A helical minibinder against TsaE

The starting design is an 86-residue minibinder that lays its first and third helices against TsaE, a bacterial tRNA threonylcarbamoyladenosine biosynthesis protein, here from Bacteria candidate phyla. All structures and effects on binding described here come from prediction, and none from experiment.

Target: MSTDKTLQLSSASFEETEKLGEAIGRQLKGGEVIELTSDLGGGKTTFVRGLARGMGSSDKVASPTFTVSKQYTAGDLRLVHYDFYRLHDPGLLQYELAEFIDDSKIITVVEWADIVHDVLPANRFTLSIKSTGDTSRQITAHVPTSLAYLLSEVS

Starting binder: PSPKEQAIIILDSLVEFHANVIAGKYNVSKEELLRMAKEKVKEAKELLKEIKSKHNSEFVKVLVEESTDIVENIGQIIKMKIELLQ

The predicted pose of the binder on its target:
């Protein structure tokens, strides 16, 4: 019996892709793990900027000394963004990632997650961005029932 | 090559450097490896900036923004690996 749902959406522009991120970002509670898949130039940074805005953040936090992730803060919540772009070895970052995934105040976004797949929880939101034109995209969301609230404003 | 193909070439050069560090292919000090990594990151950013300077489209702006973020991420991963050598 499947507990997961798949939703397909079209985005006509990077602005629409950012607004999708914003709608999901408003629903973030902390502790969520989001796996992103996109081609280079697909709009992943645009989507993550939307997530942060939806959480109530407008700025990146200064570079952390022990992580390669990008970070955004909104009150008590922190969004961290890992991108392992075609790397074959995550090194010690997999342990930092595991620590962040277990933190109820951190939202973890991971791209190119093949090399850290064992660290990722089964209960995660998966989102794929595929190019259909210069700025248009087909977005596929795979969501467990427990995370369906993330899509409540996405009709 | 297209802007996207140029960006991929730039990123793949850093991925290859990371693989070569892991494989122990450089017979130099840890400090020299760190200097090499810093220069490769700087060069990658300069080349990406050049792509953006030659193209005026929203796609290229997003492409370069995403590629620059990846360069910074890979650069940190490479530096971390080098610091753990020996």
């Amino acid at each position: 019996m499947s507990t997961d749902k798949t939703l397909q959406l079209s985005s006509a522009s990077f602005e629409e892709t950012e607004k999708l991120g914003e709608a999901i970002g408003r629903q973030l509670k902390g502790g969520e793990v989001i796996e992103l898949t996109s081609d280079l130039g697909g709009g992943k940074t645009t989507f993550v900027r939307g997530l942060a805005r939806g959480m109530g953040s407008s700025d990146k936090v200064a570079s952390p000394t022990f992580t390669v992730s990008k970070q955004y803060t909104a009150g008590d919540l922190r969004l961290v963004h890992y991108d392992f772009y075609r790397l074959h070895d995550p090194g010690l970052l997999q342990y930092e990632l595991a620590e962040f995934i277990d933190d109820s105040k951190i939202i973890t976004v991971v791209e190119w997650a093949d090399i850290v797949h064992d660290v990722l929880p089964a209960n995660r939101f998966t989102l794929s961005i595929k190019s259909t034109g210069d700025t248009s995209r087909q977005i596929t969301a795979h969501v467990p029932t427990s995370l369906a609230y993330l899509l409540s404003e996405v009709s | 090559p297209s802007p996207k193909e140029q960006a991929i070439i730039i990123l793949d050069s850093l991925v290859e450097f990371h693989a070569n560090v892991i494989a122990g292919k450089y017979n130099v000090s840890k400090e020299e490896l760190l200097r090499m990594a810093k220069e490769k990151v700087k060069e990658a950013k300069e080349l990406l900036k050049e792509i953006k300077s030659k193209h005026n489209s929203e796609f290229v702006k997003v492409l370069v923004e995403e590629s620059t973020d990846i360069v910074e991420n890979i650069g940190q991963i490479i530096k971390m690996k080098i610091e753990l050598l020996q």

Helix 1 rests on the target's Leu40 and its Tyr85–Asp89 loop. Helix 3 runs from the target's Phe14, across the glycine-rich loop leading into Lys44 and Thr45, to a hydrophobic patch around Leu92 and Leu93. Each variant edits the best binder so far, called the parent.

The first variant is p.Ile77Lys. The binder's Ile77 sits against the target's Val68, Leu87 and Leu93. The edit is predicted to be tolerated, but the parent stays. Lysine keeps only Leu87, and helix 1 loses contact with the target's Leu87 and Asp89. A new hydrogen bond from binder Asn73 to the target's Asp83 backbone may compensate.

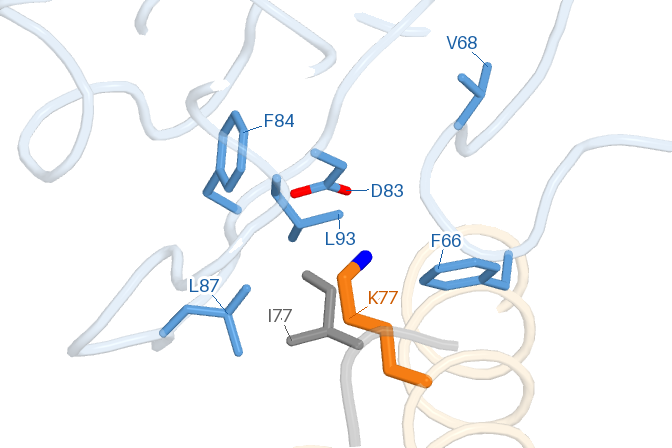
The p.Ile77Lys edit near the target's Val68, Leu87 and Leu93, with the old side chain gray, the new one orange and target residues blue. Dashes in these pictures mark polar contacts in a single prediction; the text goes by what most predictions agree on, which may be fewer bonds.

In p.Glu66Gln, the edited glutamate is one that hydrogen-bonds to the target backbone from Gly41 through Thr45. Predicted binding is sharply reduced, and no reliable pose emerges. Backbone NH groups in such a loop typically cradle an anion, so removing the charge is the likely cause.

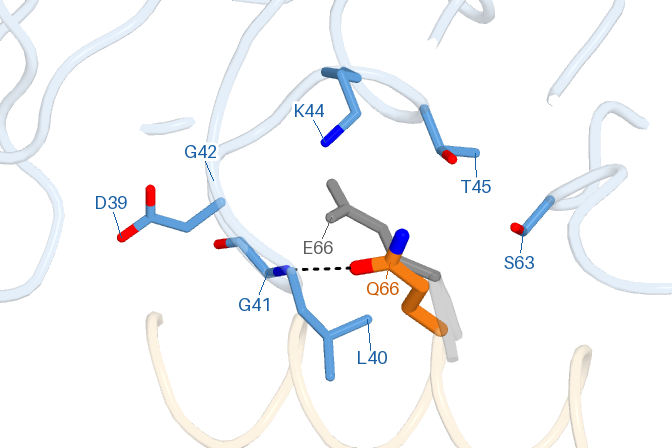
The p.Glu66Gln edit beside the target's Gly41, Gly42, Lys44 and Thr45.

Next comes p.Ser67Lys + p.Gln76Ile. The binder's Ser67 grazes the target's Leu40, while its Gln76 lies on the target's Val68. The calculation strongly disfavors the pair and cannot place the binder with confidence. Lysine might crowd the loop, but neither edit can be blamed individually.

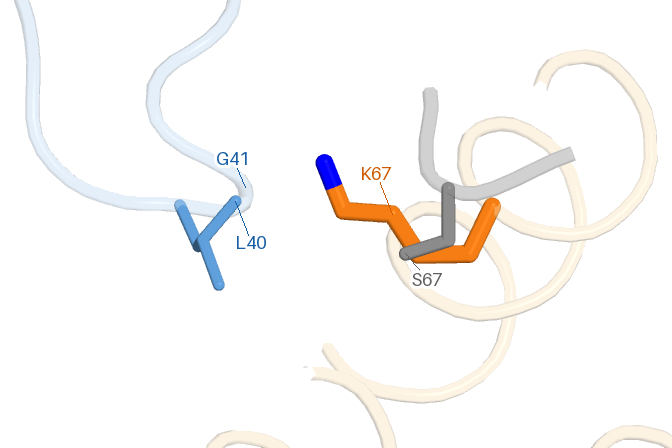
The p.Ser67Lys edit near the target's Leu40 and Gly41.

With p.Glu66Asp, the side chain that meets the target's Gly41–Thr45 backbone is shortened. This is predicted to be advantageous, and the variant becomes the parent. Aspartate hydrogen-bonds to the backbone of the target's Gly43, Lys44 and Thr45, and to the Thr45 side chain. Binder Asp69 gains a salt bridge to the target's Lys44, though a few packing contacts elsewhere go. Set beside the glutamine result, this suggests that the loop needs the charge and prefers it on a shorter arm.

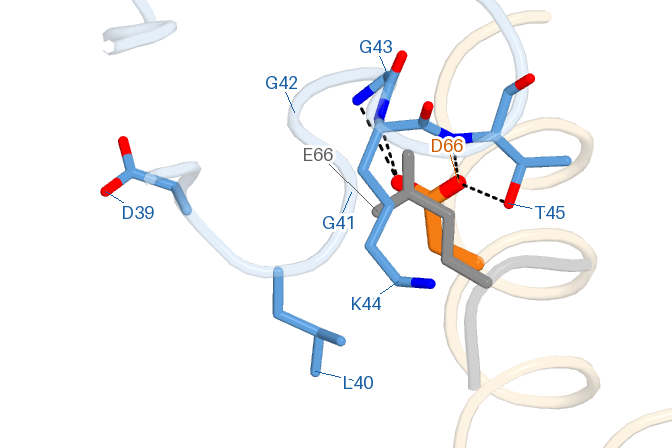
The p.Glu66Asp edit at the target's Gly43, Lys44 and Thr45.

The binder's Glu65, changed in p.Glu65Asn, rests on the target's Thr45 and forms a salt bridge with Arg49. Predicted binding is essentially unchanged, so the parent is kept. Asparagine only brushes Thr45 and loses the bridge, while binder Ile77 picks up the target's Phe84. The ion pair apparently adds little, perhaps because water competes for it.

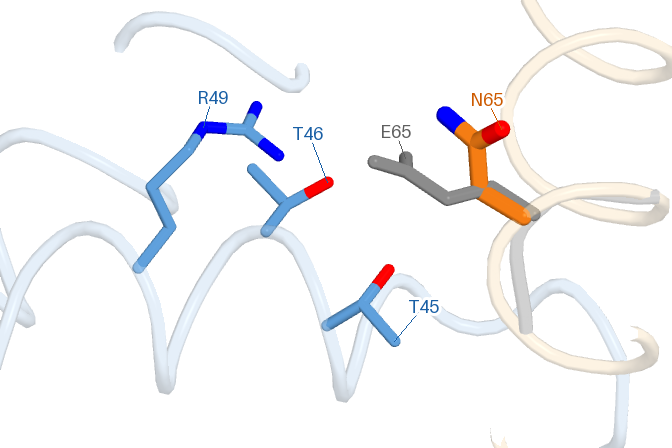
The p.Glu65Asn edit near the target's Thr45 and Arg49.

The variant p.Leu11Ile + p.Leu63Ile alters the binder leucines that share the target's Leu40, with Leu11 also touching Tyr85 and Leu63 touching Gly41. Together the edits are predicted to be very damaging. Ile11 retains its partners, but Ile63 loses Leu40, and binder Val15 comes away from the target's Tyr85 and Leu87. Branching close to the backbone may spoil the fit, although the two edits' effects cannot be separated.

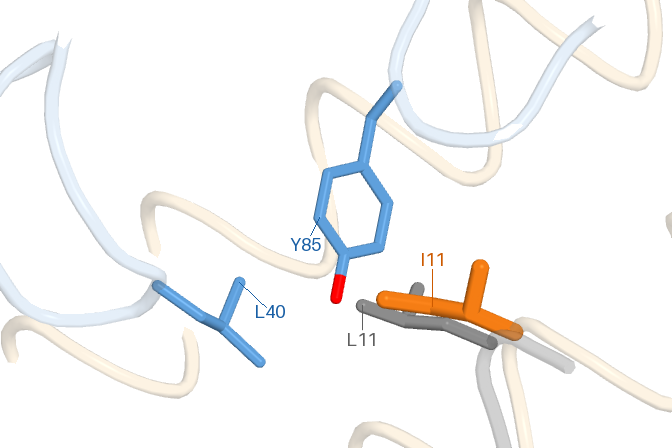
The p.Leu11Ile edit against the target's Leu40 and Tyr85.

In p.Lys4Arg, the edit falls on a helix 1 lysine that leans on the target's Leu40. It is predicted to be severely harmful, leaving no dependable pose. The bulkier guanidinium group may fit poorly, but the contacts do not explain so large an effect.

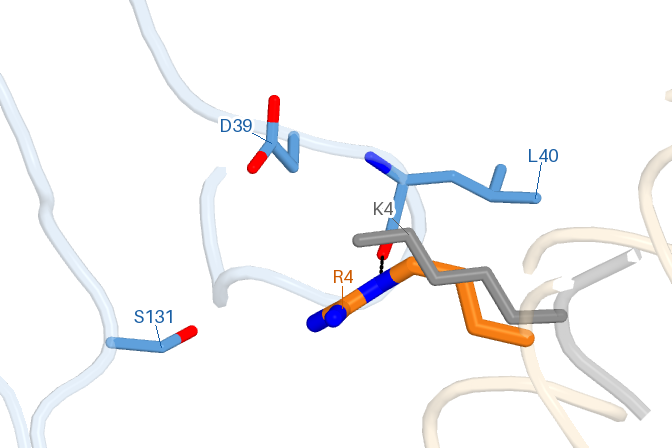
The p.Lys4Arg edit near the target's Asp39 and Leu40.

The next edit, p.Ile70Thr, replaces an isoleucine lying against the target's Lys44 and Tyr85. Predicted binding is improved, and the edit is carried forward. Threonine still touches Tyr85 and now hydrogen-bonds to the target's Lys44 and Asp83, while binder Asp12 gains a hydrogen bond to Tyr85. A hydroxyl probably suits these charged neighbors better than pure hydrocarbon does.

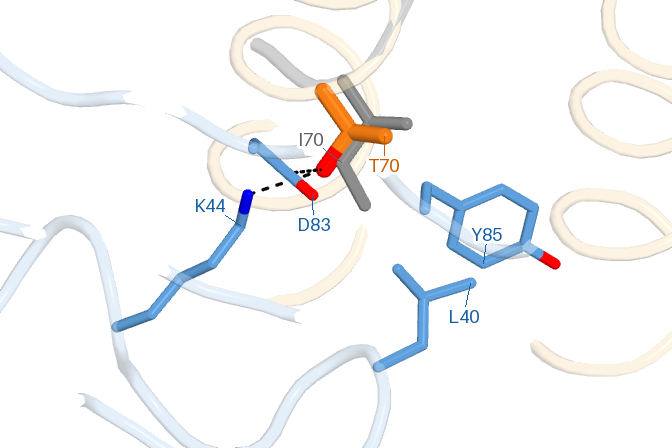
The p.Ile70Thr edit among the target's Lys44, Asp83 and Tyr85.

In p.Leu63Ser, the binder leucine covering the target's Leu40 and Gly41 is changed alone. The edit is heavily disfavored by the calculation, which finds no convincing pose. Serine is presumably too small and polar to cover this surface. The earlier isoleucine pair is also consistent with a need for leucine's shape here.

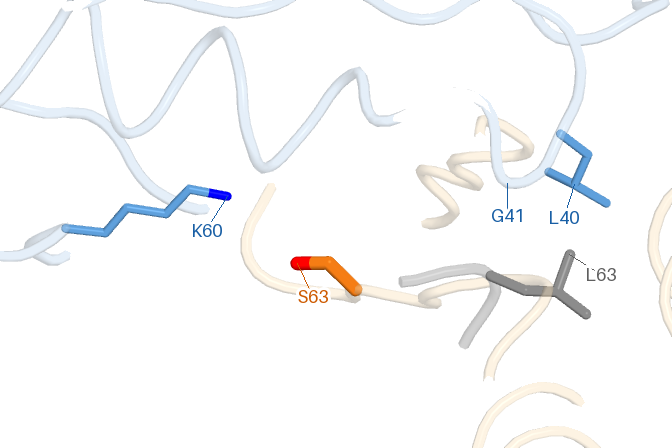
The p.Leu63Ser edit, laid onto the parent's pose, near the target's Leu40 and Gly41.

The binder's Glu83, shortened in p.Glu83Asp, has no stable contact with the target. The change is predicted to be harmless, and the parent stands. Aspartate finds no lasting partner either, which probably explains the indifference.

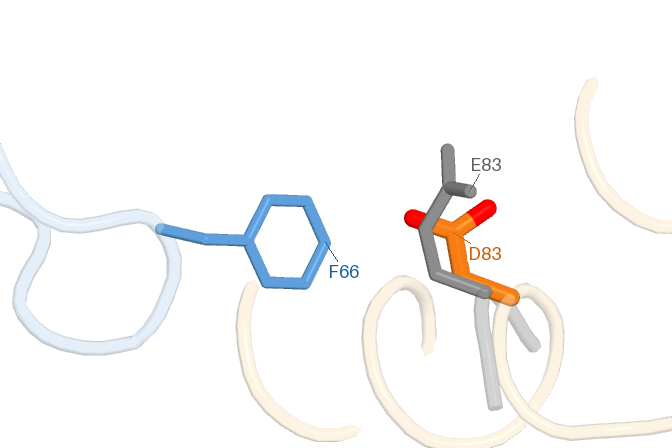
The p.Glu83Asp edit with the target's Phe66.

With p.Asn73His, a ring replaces an amide that rests on the target's Asp83. Predicted binding stays about the same, and the edit is not adopted. Histidine hydrogen-bonds to the target's Ser69 and touches His81, Tyr82 and Asp83. Meanwhile binder Asp69 loses a salt bridge to the target's Lys60 and sits near the like-charged Glu111, which may cancel the gains.

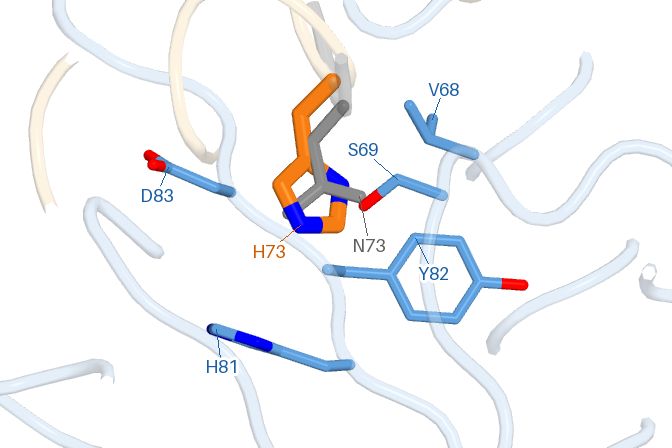
The p.Asn73His edit beside the target's Ser69, His81, Tyr82 and Asp83.

The variant p.Glu72Ala trims a binder glutamate that only skims the target's Ser69. This is predicted to be tolerated, with no change of parent. Alanine makes the same faint contact, so the carboxylate seems dispensable.

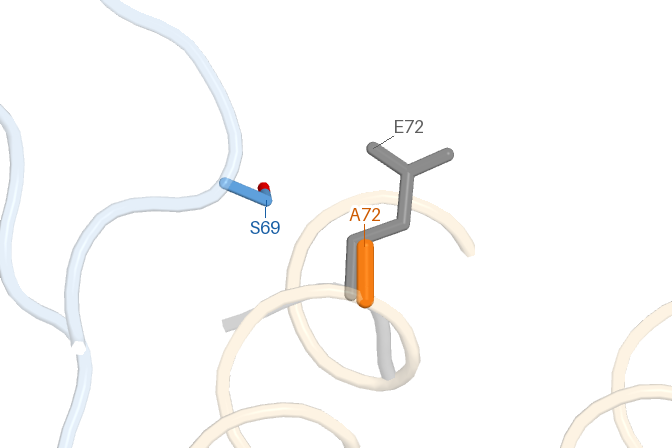
The p.Glu72Ala edit near the target's Ser69.

In p.Val62Glu, an acid replaces the binder valine that sits on the target's Phe14. Predicted binding is greatly reduced. Glutamate keeps Phe14, reaches the target's Gly41 and Gly43, and hydrogen-bonds to Thr46. However, binder Asp66 loses its contact with Gly43 and its hydrogen bond to the Lys44 backbone, and binder Asp69 loses its Lys44 salt bridge. A second carboxylate probably competes with Asp66 for the loop, costing more than its own contacts return.

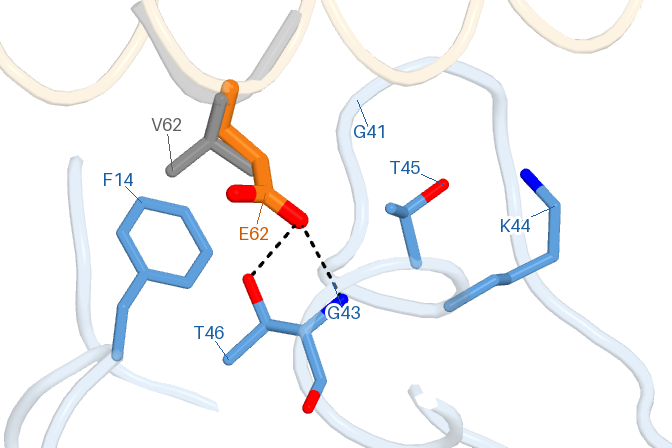
The p.Val62Glu edit near the target's Phe14, Gly41, Gly43 and Thr46.

Then comes p.Phe59Ala + p.Asn73Lys, where the binder's Phe59 touches the target's Gly41 and its Asn73 touches Asp83. The calculation favors the combination, which becomes the parent. Ala59 lies against the target's Asp134, and Lys73 against His81 and Asp83. Binder Lys81 gains a salt bridge to the target's Asp89, although binder Asp69 is now close to the target's Glu111. Losing the ring may let the helix settle, and lysine may ease an acidic neighborhood, but either edit could account for the gain.

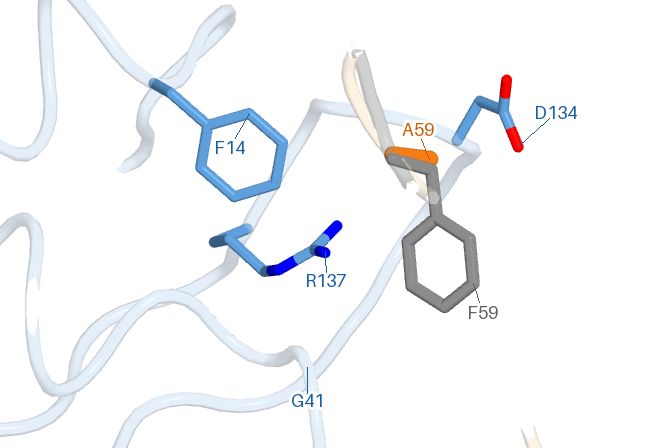
The p.Phe59Ala edit near the target's Phe14, Gly41 and Asp134.

In p.Ala59Ser, a hydroxyl is added to the binder alanine facing the target's Asp134. The edit is predicted to be harmless but no real advance, so alanine stays. Serine hydrogen-bonds to Asp134, a bond that probably does little more than replace one with water.

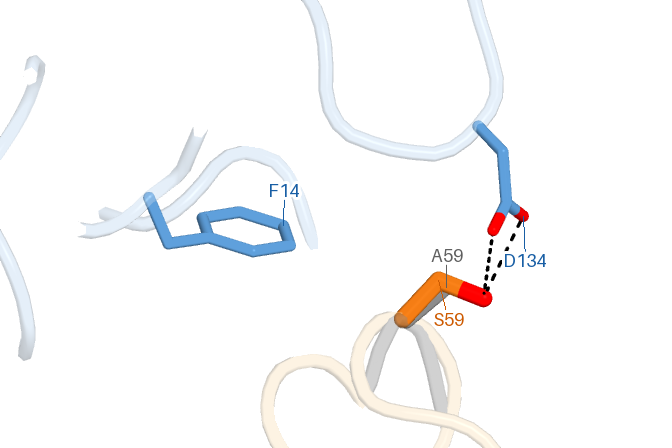
The p.Ala59Ser edit near the target's Phe14 and Asp134.

The best design overall therefore carries p.Phe59Ala + p.Glu66Asp + p.Ile70Thr + p.Asn73Lys. Its predicted binding is greatly improved over the start, and its interface is modelled with confidence.

Final binder: PSPKEQAIIILDSLVEFHANVIAGKYNVSKEELLRMAKEKVKEAKELLKEIKSKHNSEAVKVLVEDSTDTVEKIGQIIKMKIELLQ

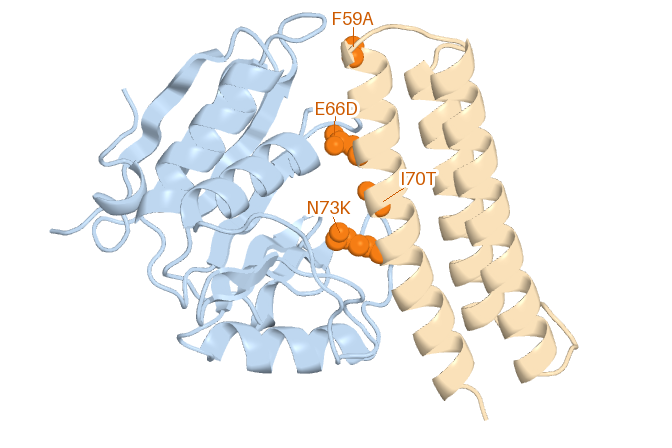
The final complex, with the target pale blue, the binder pale orange and the side chains that differ from the start as orange spheres.

Above all, the predictions favor a carboxylate at binder position 66, preferably aspartate, seated in the target's Gly41–Thr45 loop. Beside it they favor threonine at 70, linking the target's Lys44 and Asp83, leucine at 63 over the target's Leu40, and valine at 62 on its Phe14. Helix 1 is best left with Lys4 and Leu11 at the target's Leu40, and with Asp12 and Val15 along the target's Tyr85–Leu87 stretch, though of these only Lys4 is tested alone. A small residue at binder position 59 and lysine at 73 are favored as a pair, while positions 65, 72, 77 and 83 accept the substitutions tried.

The calculations argue against neutralizing binder position 66, placing a competing acid at 62, shrinking 63 to serine or putting arginine at 4. The pairs p.Ser67Lys + p.Gln76Ile and p.Leu11Ile + p.Leu63Ile are also disfavored. Extra hydrogen bonds do not by themselves improve predicted binding, and they appear to be a poor trade when they disturb the aspartate in the glycine-rich loop.